# Side-chain swaps in a nanobody against 8-oxo-dGTP diphosphatase

The target is a bacterial 8-oxo-dGTP diphosphatase.

Target sequence: MIDVAAGVIIHNGKILIARRKVPGFSDEMWEFPGGKIRTGETPEQCLVREIREELDMEVEVIGFIGESIYKYPNRTIRLLAYVVRWLDGEPRLKDHSAVSWVSPDALDKYEFAPADVPIVRLIVESTNILSPKKANN

Starting nanobody, numbered sequentially along the chain: QVQLVESGGGLVRTGGSLRLSCAASGSNSNLVLVKWYRQAPGLQREWIATILFEDLEKYASSVEGRFTGSRENEETVYLYLNNLEPEDTAVYYCEVPGPPSRGSYWGQGTQVTVSS

The two are predicted to dock like this:
Amino acid sequence: MIDVAAGVIIHNGKILIARRKVPGFSDEMWEFPGGKIRTGETPEQCLVREIREELDMEVEVIGFIGESIYKYPNRTIRLLAYVVRWLDGEPRLKDHSAVSWVSPDALDKYEFAPADVPIVRLIVESTNILSPKKANN
Amino acid sequence: QVQLVESGGGLVRTGGSLRLSCAASGSNSNLVLVKWYRQAPGLQREWIATILFEDLEKYASSVEGRFTGSRENEETVYLYLNNLEPEDTAVYYCEVPGPPSRGSYWGQGTQVTVSS
């Protein structure tokens, strides 16, 4: 099982998502920025390092929001998701082909990597809960 | 493991105000995502608000403009109820996401009663 940290970067009511450039996975799939947690590294330390390396952003990790476990044919990924505050820097496209600031209710319009889907679902369901009227129609 | 306690409910007249709190205790009790619900007698539980971190608040149309959430600190979130109407009478609950194996944490609820 491989532990991965993912950052839900929230700024002005929008969430930063990024499209992975790496061959071997779908180049069209979106993800929350992050990466593999190194030996001796906390998930928080991993996120600060990965977001700085990948996006040139300085961030503060605020708190854990959720976990996803996804089985690929040759490995299992455990994704640990955290809310992250943007402190400084501007997003740069280094390891990603695109970034986008997306409102929570629009996240389900994007095709996400399988490991990220449960975190997307958590956010969307938390911000788009149907009222009794809507649920009955 | 997180324990949630809602408080601040009571009896008020129409047009009155209350401040509800959702207080968390236990390990890793940093509140970053809090949802508020209410359940009136004979009705299903209704979502009314989501407070996500500092920047994102969503409200049900029935309470928008009257209710306001505020994250006080890592352990406490408030819900300010203003211009209360008799239809707002309900037990109010907060919910916080938990690990996949346990699901969400819920408080026991706090009663709000609005008299005409």
């Amino acid at each position: 099982m491989i532990d991965v940290a993912a950052g839900v970067i929230i700024h002005n009511g929008k969430i930063l998502i990024a499209r992975r450039k790496v061959p071997g996975f779908s180049d069209e799939m979106w993800e929350f920025p992050g990466g593999k947690i190194r030996t001796g590294e906390t998930p928080e330390q991993c996120l600060v390092r990965e977001i700085r390396e990948e996006l040139d952003m300085e961030v503060e990790v605020i708190g854990f929001i959720g976990e996803s476990i996804y089985k690929y044919p040759n490995r299992t990924i455990r994704l640990l998701a955290y809310v992250v505050r943007w402190l400084d820097g501007e997003p740069r496209l280094k390891d990603h082909s695109a970034v986008s600031w997306v409102s929570p209710d629009a996240l389900d319009k994007y095709e996400f990597a399988p490991a990220d889907v449960p975190i997307v679902r958590l956010i969307v369901e938390s911000t788009n809960i149907l009222s009794p009227k809507k649920a009955n129609n | 493991q997180v324990q949630l306690v809602e408080s601040g409910g009571g009896l008020v007249r129409t047009g009155g105000s209350l401040r509800l709190s959702c207080a968390a205790s236990g390990s890793n009790s940093n509140l970053v995502l809090v949802k508020w619900y209410r359940q009136a007698p004979g009705l299903q539980r209704e979502w009314i608000a989501t407070i996500l971190f500092e920047d994102l608040e969503k409200y049900a149309s029935s309470v928008e403009g009257r209710f306001t959430g505020s994250r006080e600190n890592e352990e406490t979130v408030y819900l300010y109820l203003n211009n209360l109407e008799p239809e707002d009478t309900a037990v109010y609950y907060c919910e916080v996401p938990g690990p996949p194996s346990r699901g969400s944490y819920w408080g026991q609820g706090t009663q709000v009663t609005v008299s005409s």

All structures and binding effects here are computed predictions, not measurements.

## 1. L33Q+K35Y+F53I

Problem: What would you expect from applying L33Q+K35Y+F53I to the starting binder?

Solution: Expect much weaker binding. In the starting design, L33 in CDR1 rests against target I65, L122 and S126, and K35 touches S126. F53 in CDR2 covers target I10, I62, V83 and R85. The variant has no reliable pose. Disturbing these largely hydrophobic contacts is a plausible cause, but no single swap can be blamed.

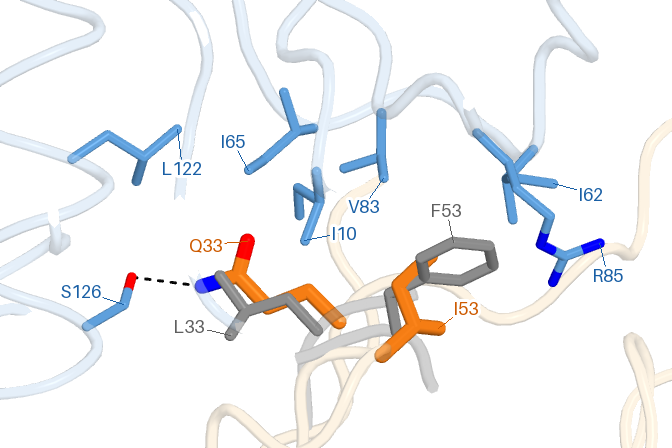
Binder swaps F53I and L33Q near target I62, I65, V83 and L122, with old side chains gray, new ones orange and target residues blue. In every panel, a dashed line is a polar contact in that particular model; the text counts only contacts that most of the models share.

## 2. N30R+F53Y+D55G

Problem: Does N30R+F53Y+D55G enhance affinity, reduce it or leave it alone?

Solution: It reduces predicted affinity. In the starting binder, N30 in CDR1 and D55 in CDR2 hydrogen-bond to the target backbone at I62 and N12, respectively. Arginine is much longer than asparagine, and glycine has no side chain, so both bonds may be at risk. The model cannot place this variant with confidence, leaving each swap's role open.

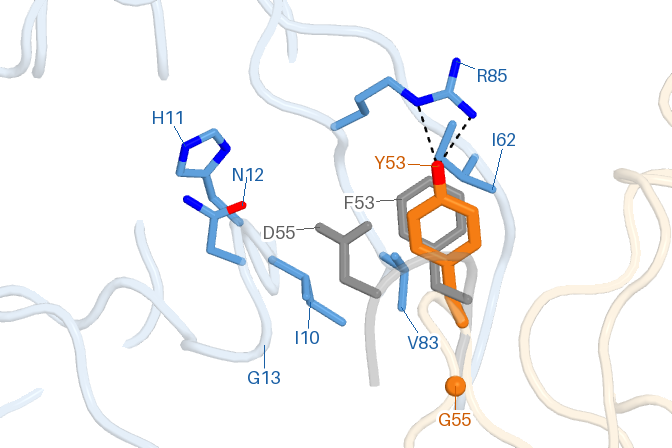
Binder swaps F53Y and D55G near target N12, I62, V83 and R85.

## 3. V32I+E54N+S101K

Problem: How does V32I+E54N+S101K bind compared with the best design so far?

Solution: It is predicted to bind more weakly. Binder V32 nestles among target I62, G63, I65 and V83, E54 forms a salt bridge with target R85, and S101 in CDR3 has no lasting contact. No dependable pose emerges. Crowding at 32 or the lost charge at 54 could be responsible.

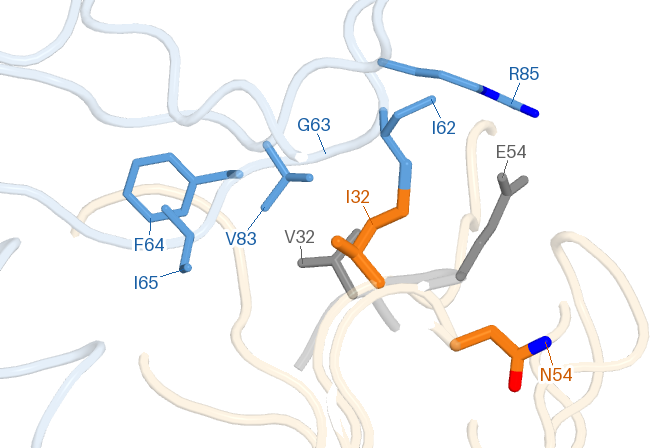
Binder swaps V32I and E54N near target I62, I65, V83 and R85.

## 4. V32Q+T50N+L52F

Problem: How would V32Q+T50N+L52F change the interaction with the target?

Solution: It would weaken it greatly, by prediction. In CDR2, T50 hydrogen-bonds to the backbone of target S126, and L52 leans on target I10. The swaps enlarge both and put a polar amide in V32's greasy site. Any of these might spoil the fit, but the pose is too uncertain to tell.

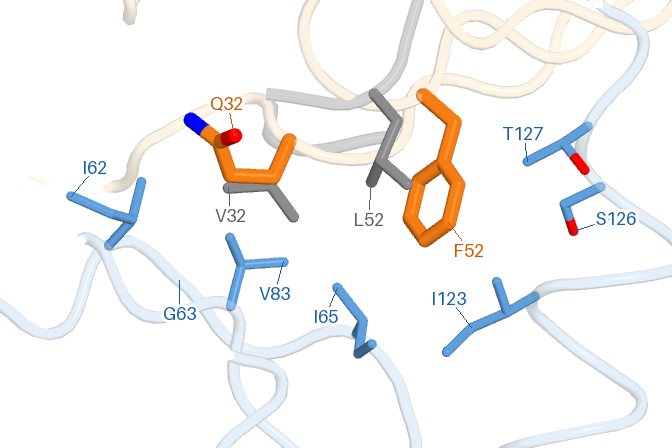
Binder swaps V32Q and L52F near target I62, I65, V83 and I123.

## 5. L56Y

Problem: Is L56Y a gain-of-affinity swap?

Solution: Yes, predicted affinity improves greatly. L56 in CDR2 touches target G13 and P104. Tyrosine lies against the helical residues P104 and D105 and hydrogen-bonds to D105. A flat ring suits a proline surface, and a hydroxyl suits a carboxylate, which probably explains the gain.

The binder also shifts. T50 loses its bond to target S126, while K35 gains hydrogen bonds to the backbone of target L122 and E125. L56Y is carried forward.

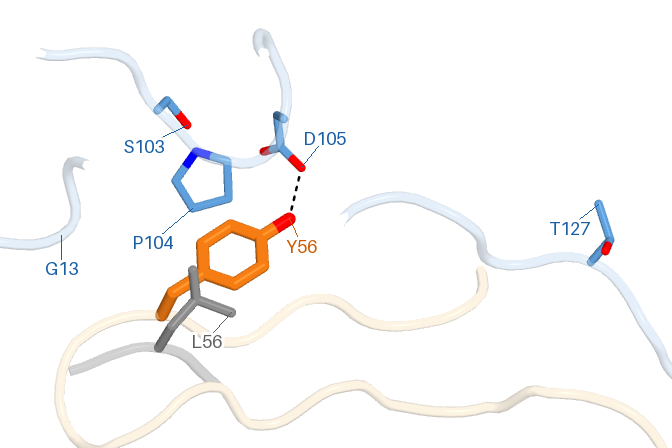
Binder swap L56Y near target G13, P104 and D105.

## 6. N30L+L52I+F53I

Problem: What would you expect from adding N30L+L52I+F53I to the best design so far?

Solution: Expect far weaker binding. Binder L30 only grazes target I62 and G63, without asparagine's backbone bond. I52 touches target I10 and V83, while I53 picks up I10 but lets go of R85. The pose moves, and binder K35 loses its bonds to L122 and E125. The new hydrophobic contacts apparently cannot make up for the lost polar ones.

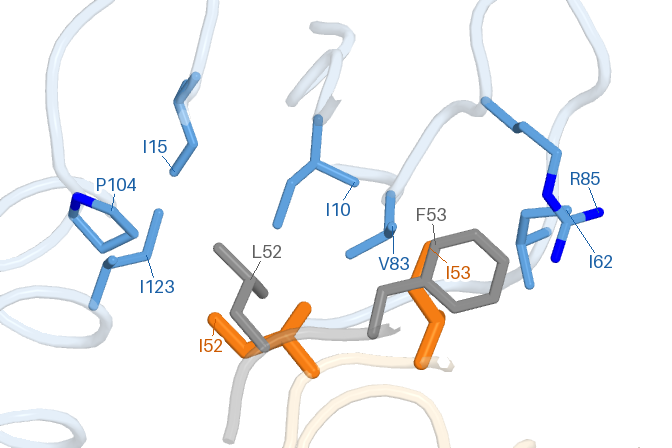
Binder swaps F53I and L52I near target I10, I62, V83 and R85.

## 7. F53L+Y56L+P100L

Problem: Is F53L+Y56L+P100L affinity-enhancing, affinity-reducing or affinity-neutral?

Solution: Strongly affinity-reducing, in the model. Binder L56 returns to target G13 and P104, giving up the bond to D105. L53 trades target R85 for I10, and L100 in CDR3 touches E67 as proline did. The binder shifts and loses K35's backbone bonds. Given variant 5, removing the tyrosine likely accounts for at least part of the drop.

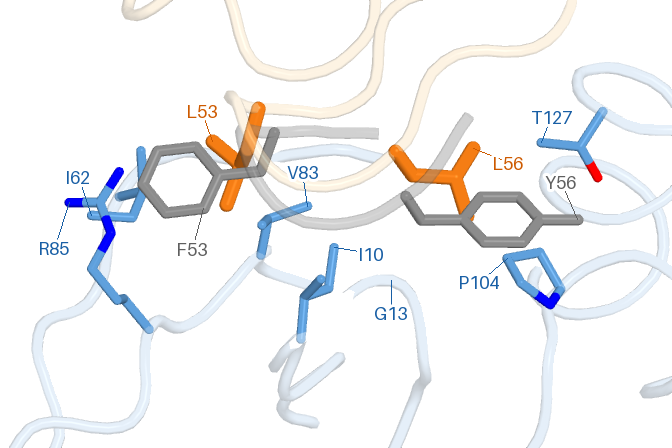
Binder swaps Y56L and F53L near target G13, I62, R85 and P104.

## 8. Y56K

Problem: How does Y56K bind compared with the best design so far?

Solution: It is predicted to bind much more weakly, and it finds no trustworthy pose. Lysine could in principle pair with target D105, but its flexible chain lacks the flat face that tyrosine lays on P104. A complementary charge alone seems insufficient here.

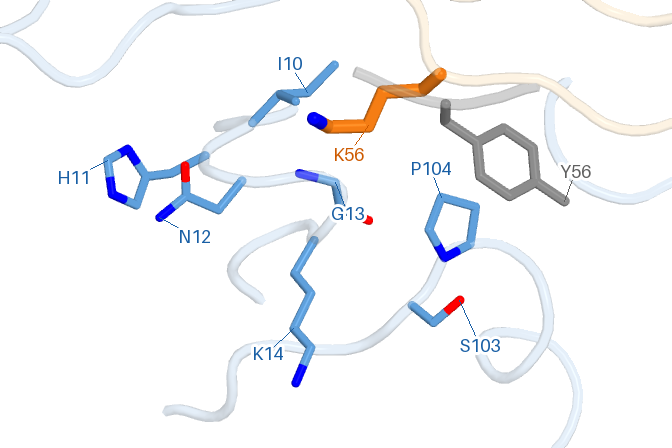
Binder swap Y56K, overlaid on the earlier design's pose, near target G13, S103 and P104.

## 9. P97L

Problem: How would P97L change the interaction?

Solution: The prediction is that it would weaken it sharply. P97 in CDR3 only brushes target I65, and the variant cannot be placed reliably, so contacts do not explain the loss. Proline restricts the backbone and may help shape the loop, or leucine may simply be too bulky.

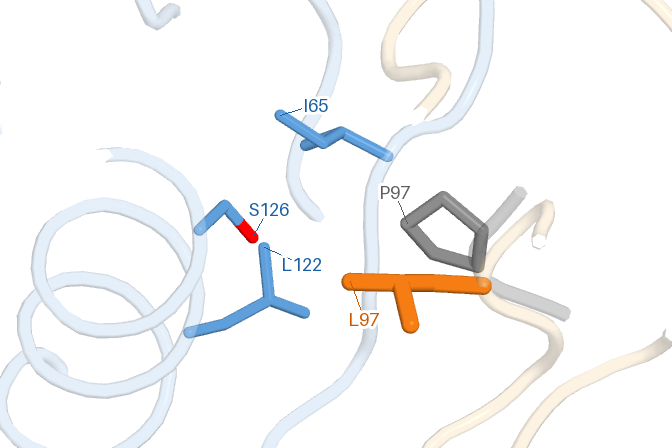
Binder swap P97L near target I65, L122 and S126.

## 10. P99G

Problem: Is P99G a gain-of-affinity swap?

Solution: Yes, predicted affinity improves. P99 in CDR3 has no persistent target contact. Glycine lightly touches target E67 and L122, while binder P100 loses its contact with E67. These small changes hardly explain the gain, though a more flexible loop may settle more comfortably. P99G joins L56Y in the best design so far.

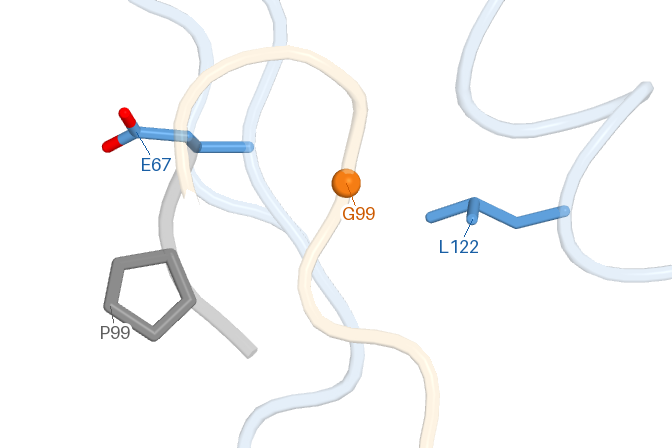
Binder swap P99G near target E67 and L122, with the earlier binder overlaid on the variant's pose.

## 11. S29F

Problem: What would you expect if S29F were applied?

Solution: Expect much weaker binding. Neither serine nor phenylalanine at this CDR1 position makes steady contact with the target. Yet the pose shifts: binder K35 loses its bonds to L122 and E125, and framework Q44 leaves target L130. The effect seems indirect, perhaps through a change in the shape of CDR1.

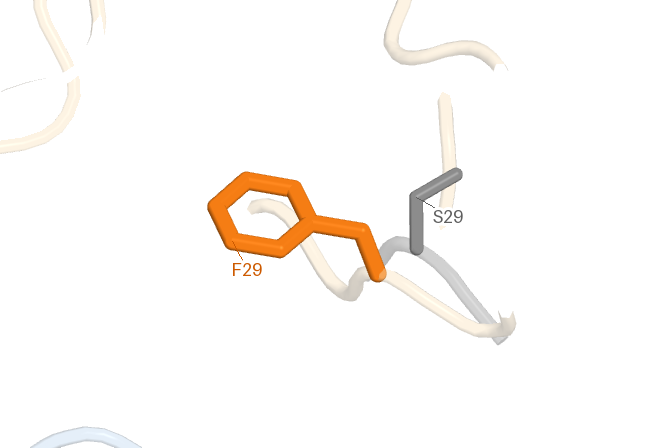
Binder swap S29F, with no target residue close enough to be drawn.

## 12. D55G

Problem: Does D55G enhance affinity, reduce it or leave it alone?

Solution: Predicted affinity stays about the same. Binder D55 touches target I10 and hydrogen-bonds to the backbone of N12. Glycine merely skims G13, but the neighbouring binder E54 gains a backbone-to-backbone hydrogen bond with G13, which may compensate. The swap is not kept.

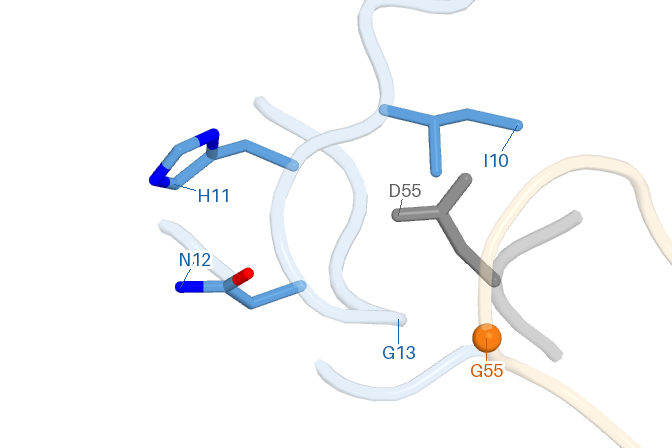
Binder swap D55G near target I10, N12 and G13.

## 13. Y56N

Problem: How does Y56N bind compared with the best design so far?

Solution: It is predicted to bind far more weakly. Asparagine touches target G13 and P104 but does not bond to D105. The pose shifts, adding some CDR3 contacts but breaking the backbone bond between framework R45 and target I129. Leucine, lysine and asparagine all fall short at 56, suggesting that the site rewards tyrosine's combination of ring, reach and hydroxyl.

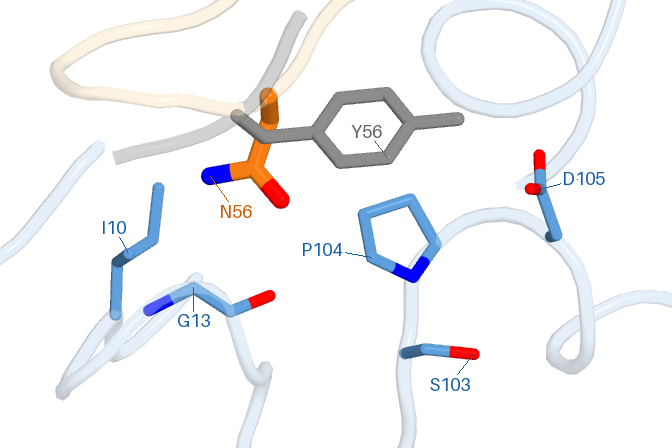
Binder swap Y56N near target G13, P104 and D105.

## 14. S101V

Problem: How would S101V change the interaction?

Solution: It likely wouldn't change it much, according to the model. In the best design so far, binder S101 hydrogen-bonds to target E67. Valine instead rests against E67 and I69, apparently an even trade of a polar bond for packing. Elsewhere, binder K58 adds packing against D105 and Q44 leaves L130. Serine stays.

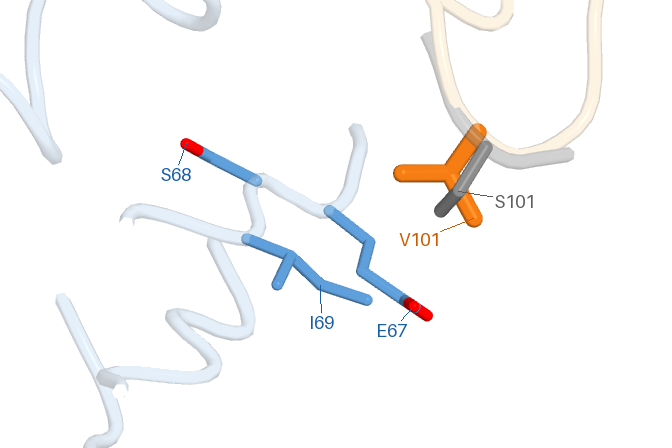
Binder swap S101V near target E67, S68 and I69.

## 15. F53I+D55N+K58R

Problem: Is F53I+D55N+K58R a gain-of-affinity combination?

Solution: No, it reduces predicted affinity. Binder I53 keeps target I62 and V83 but loses R85, and N55 only grazes G13. In CDR2, R58 preserves lysine's salt bridge with target D105 and adds a bond to the backbone of V124. However, the pose moves, and framework R45 and W47 lose their hydrogen bonds to target I129 and N128. Those losses may outweigh the gain, though no one swap can be singled out.

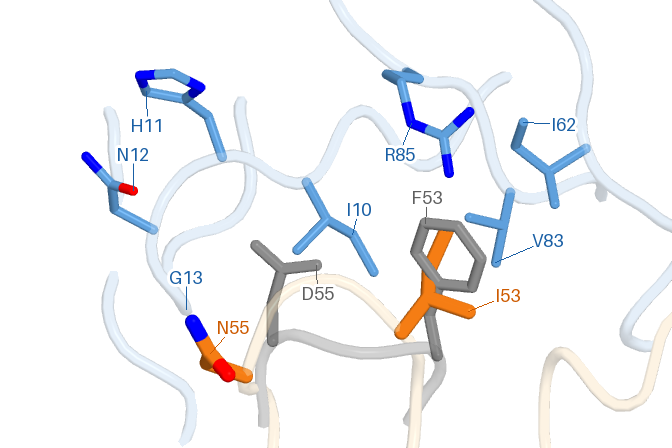
Binder swaps F53I and D55N near target G13, I62, V83 and R85.

## 16. D55L

Problem: What would you expect if D55L were applied?

Solution: Expect weaker binding. Leucine reaches target I10, G13, I15 and P104 but cannot make aspartate's bond to N12. That bond seems dispensable, since glycine is tolerated here. The likelier cost is the accompanying shift in pose, which breaks binder K35's bonds to L122 and E125. Extra hydrophobic contact need not help if it displaces the binder.

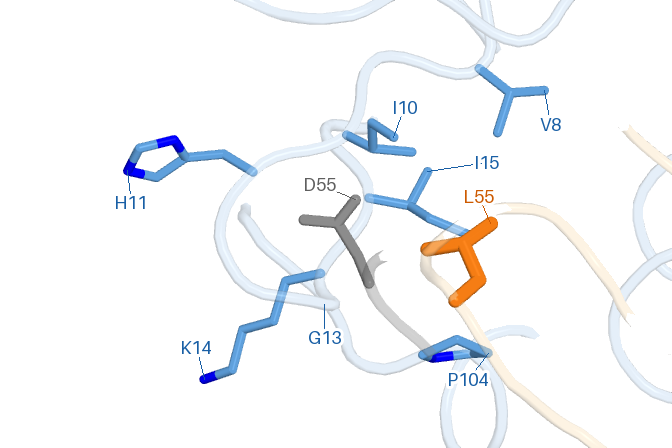
Binder swap D55L near target I10, G13, I15 and P104.

## 17. S29F+L33M+F53Y

Problem: Is S29F+L33M+F53Y affinity-enhancing, affinity-reducing or affinity-neutral?

Solution: Affinity-enhancing, by prediction. Binder F29 has no steady target contact, and M33 sits against target I65 and L122 as leucine did. Y53 keeps a ring on I62 and V83 and now hydrogen-bonds to R85. Binder L52 gains target P104, while D55 loses I10 and N12.

The bond to R85 is an appealing explanation, but no variant isolates it. S29F alone is strongly unfavorable, so its companions seem to alter or offset its effect. All three swaps are kept.

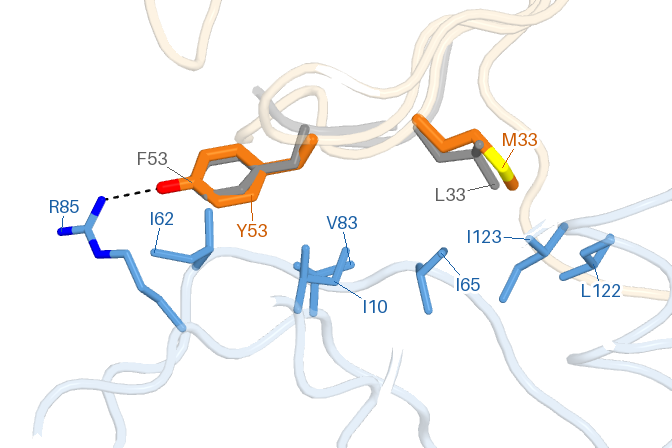
Binder swaps F53Y and L33M near target I62, I65, R85 and L122.

## What this target wants

The best design overall is variant 17, which carries S29F+L33M+F53Y+L56Y+P99G. It has a confidently modelled interface and is predicted to bind far better than the start.

Final sequence: QVQLVESGGGLVRTGGSLRLSCAASGSNFNLVMVKWYRQAPGLQREWIATILYEDYEKYASSVEGRFTGSRENEETVYLYLNNLEPEDTAVYYCEVPGGPSRGSYWGQGTQVTVSS

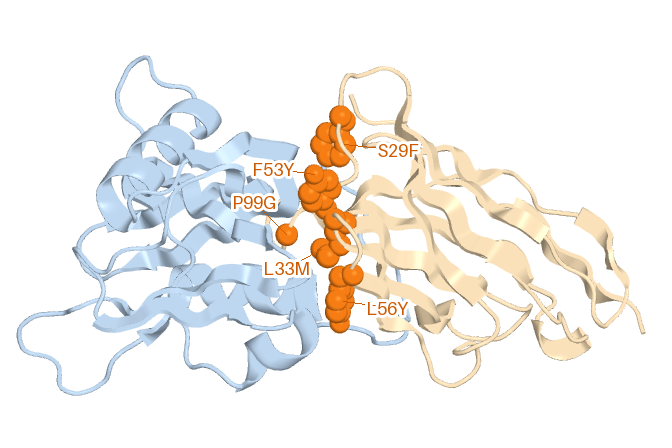
The whole final complex, with the target pale blue, the binder pale orange and side chains that differ from the start as orange spheres.

The predictions most clearly favor tyrosine at binder position 56, lying on target P104 and bonding to D105, with K58 supplying a salt bridge to the same aspartate. They also favor hydrophobic cover for the target's strands: V32, leucine or methionine at 33, L52, and an aromatic ring at 53. Every variant with an aliphatic residue at 53 fares worse, though each carries other swaps too.

Polar anchors appear to hold this packing in place. Binder N30 bonds to the backbone of target I62, and K35 to that of L122 and E125. Framework R45, W47 and W106 grip the target's tail from N128 to K133. In CDR3, the predictions favor proline at 97 and glycine at 99, and accept serine or valine at 101. Position 55 tolerates aspartate or glycine.

The predictions argue against leucine, lysine or asparagine at 56, leucine at 55 or 97, and S29F on its own. More broadly, they disfavor swaps that shift the binder off its K35 or R45 backbone bonds, even when new contacts appear elsewhere.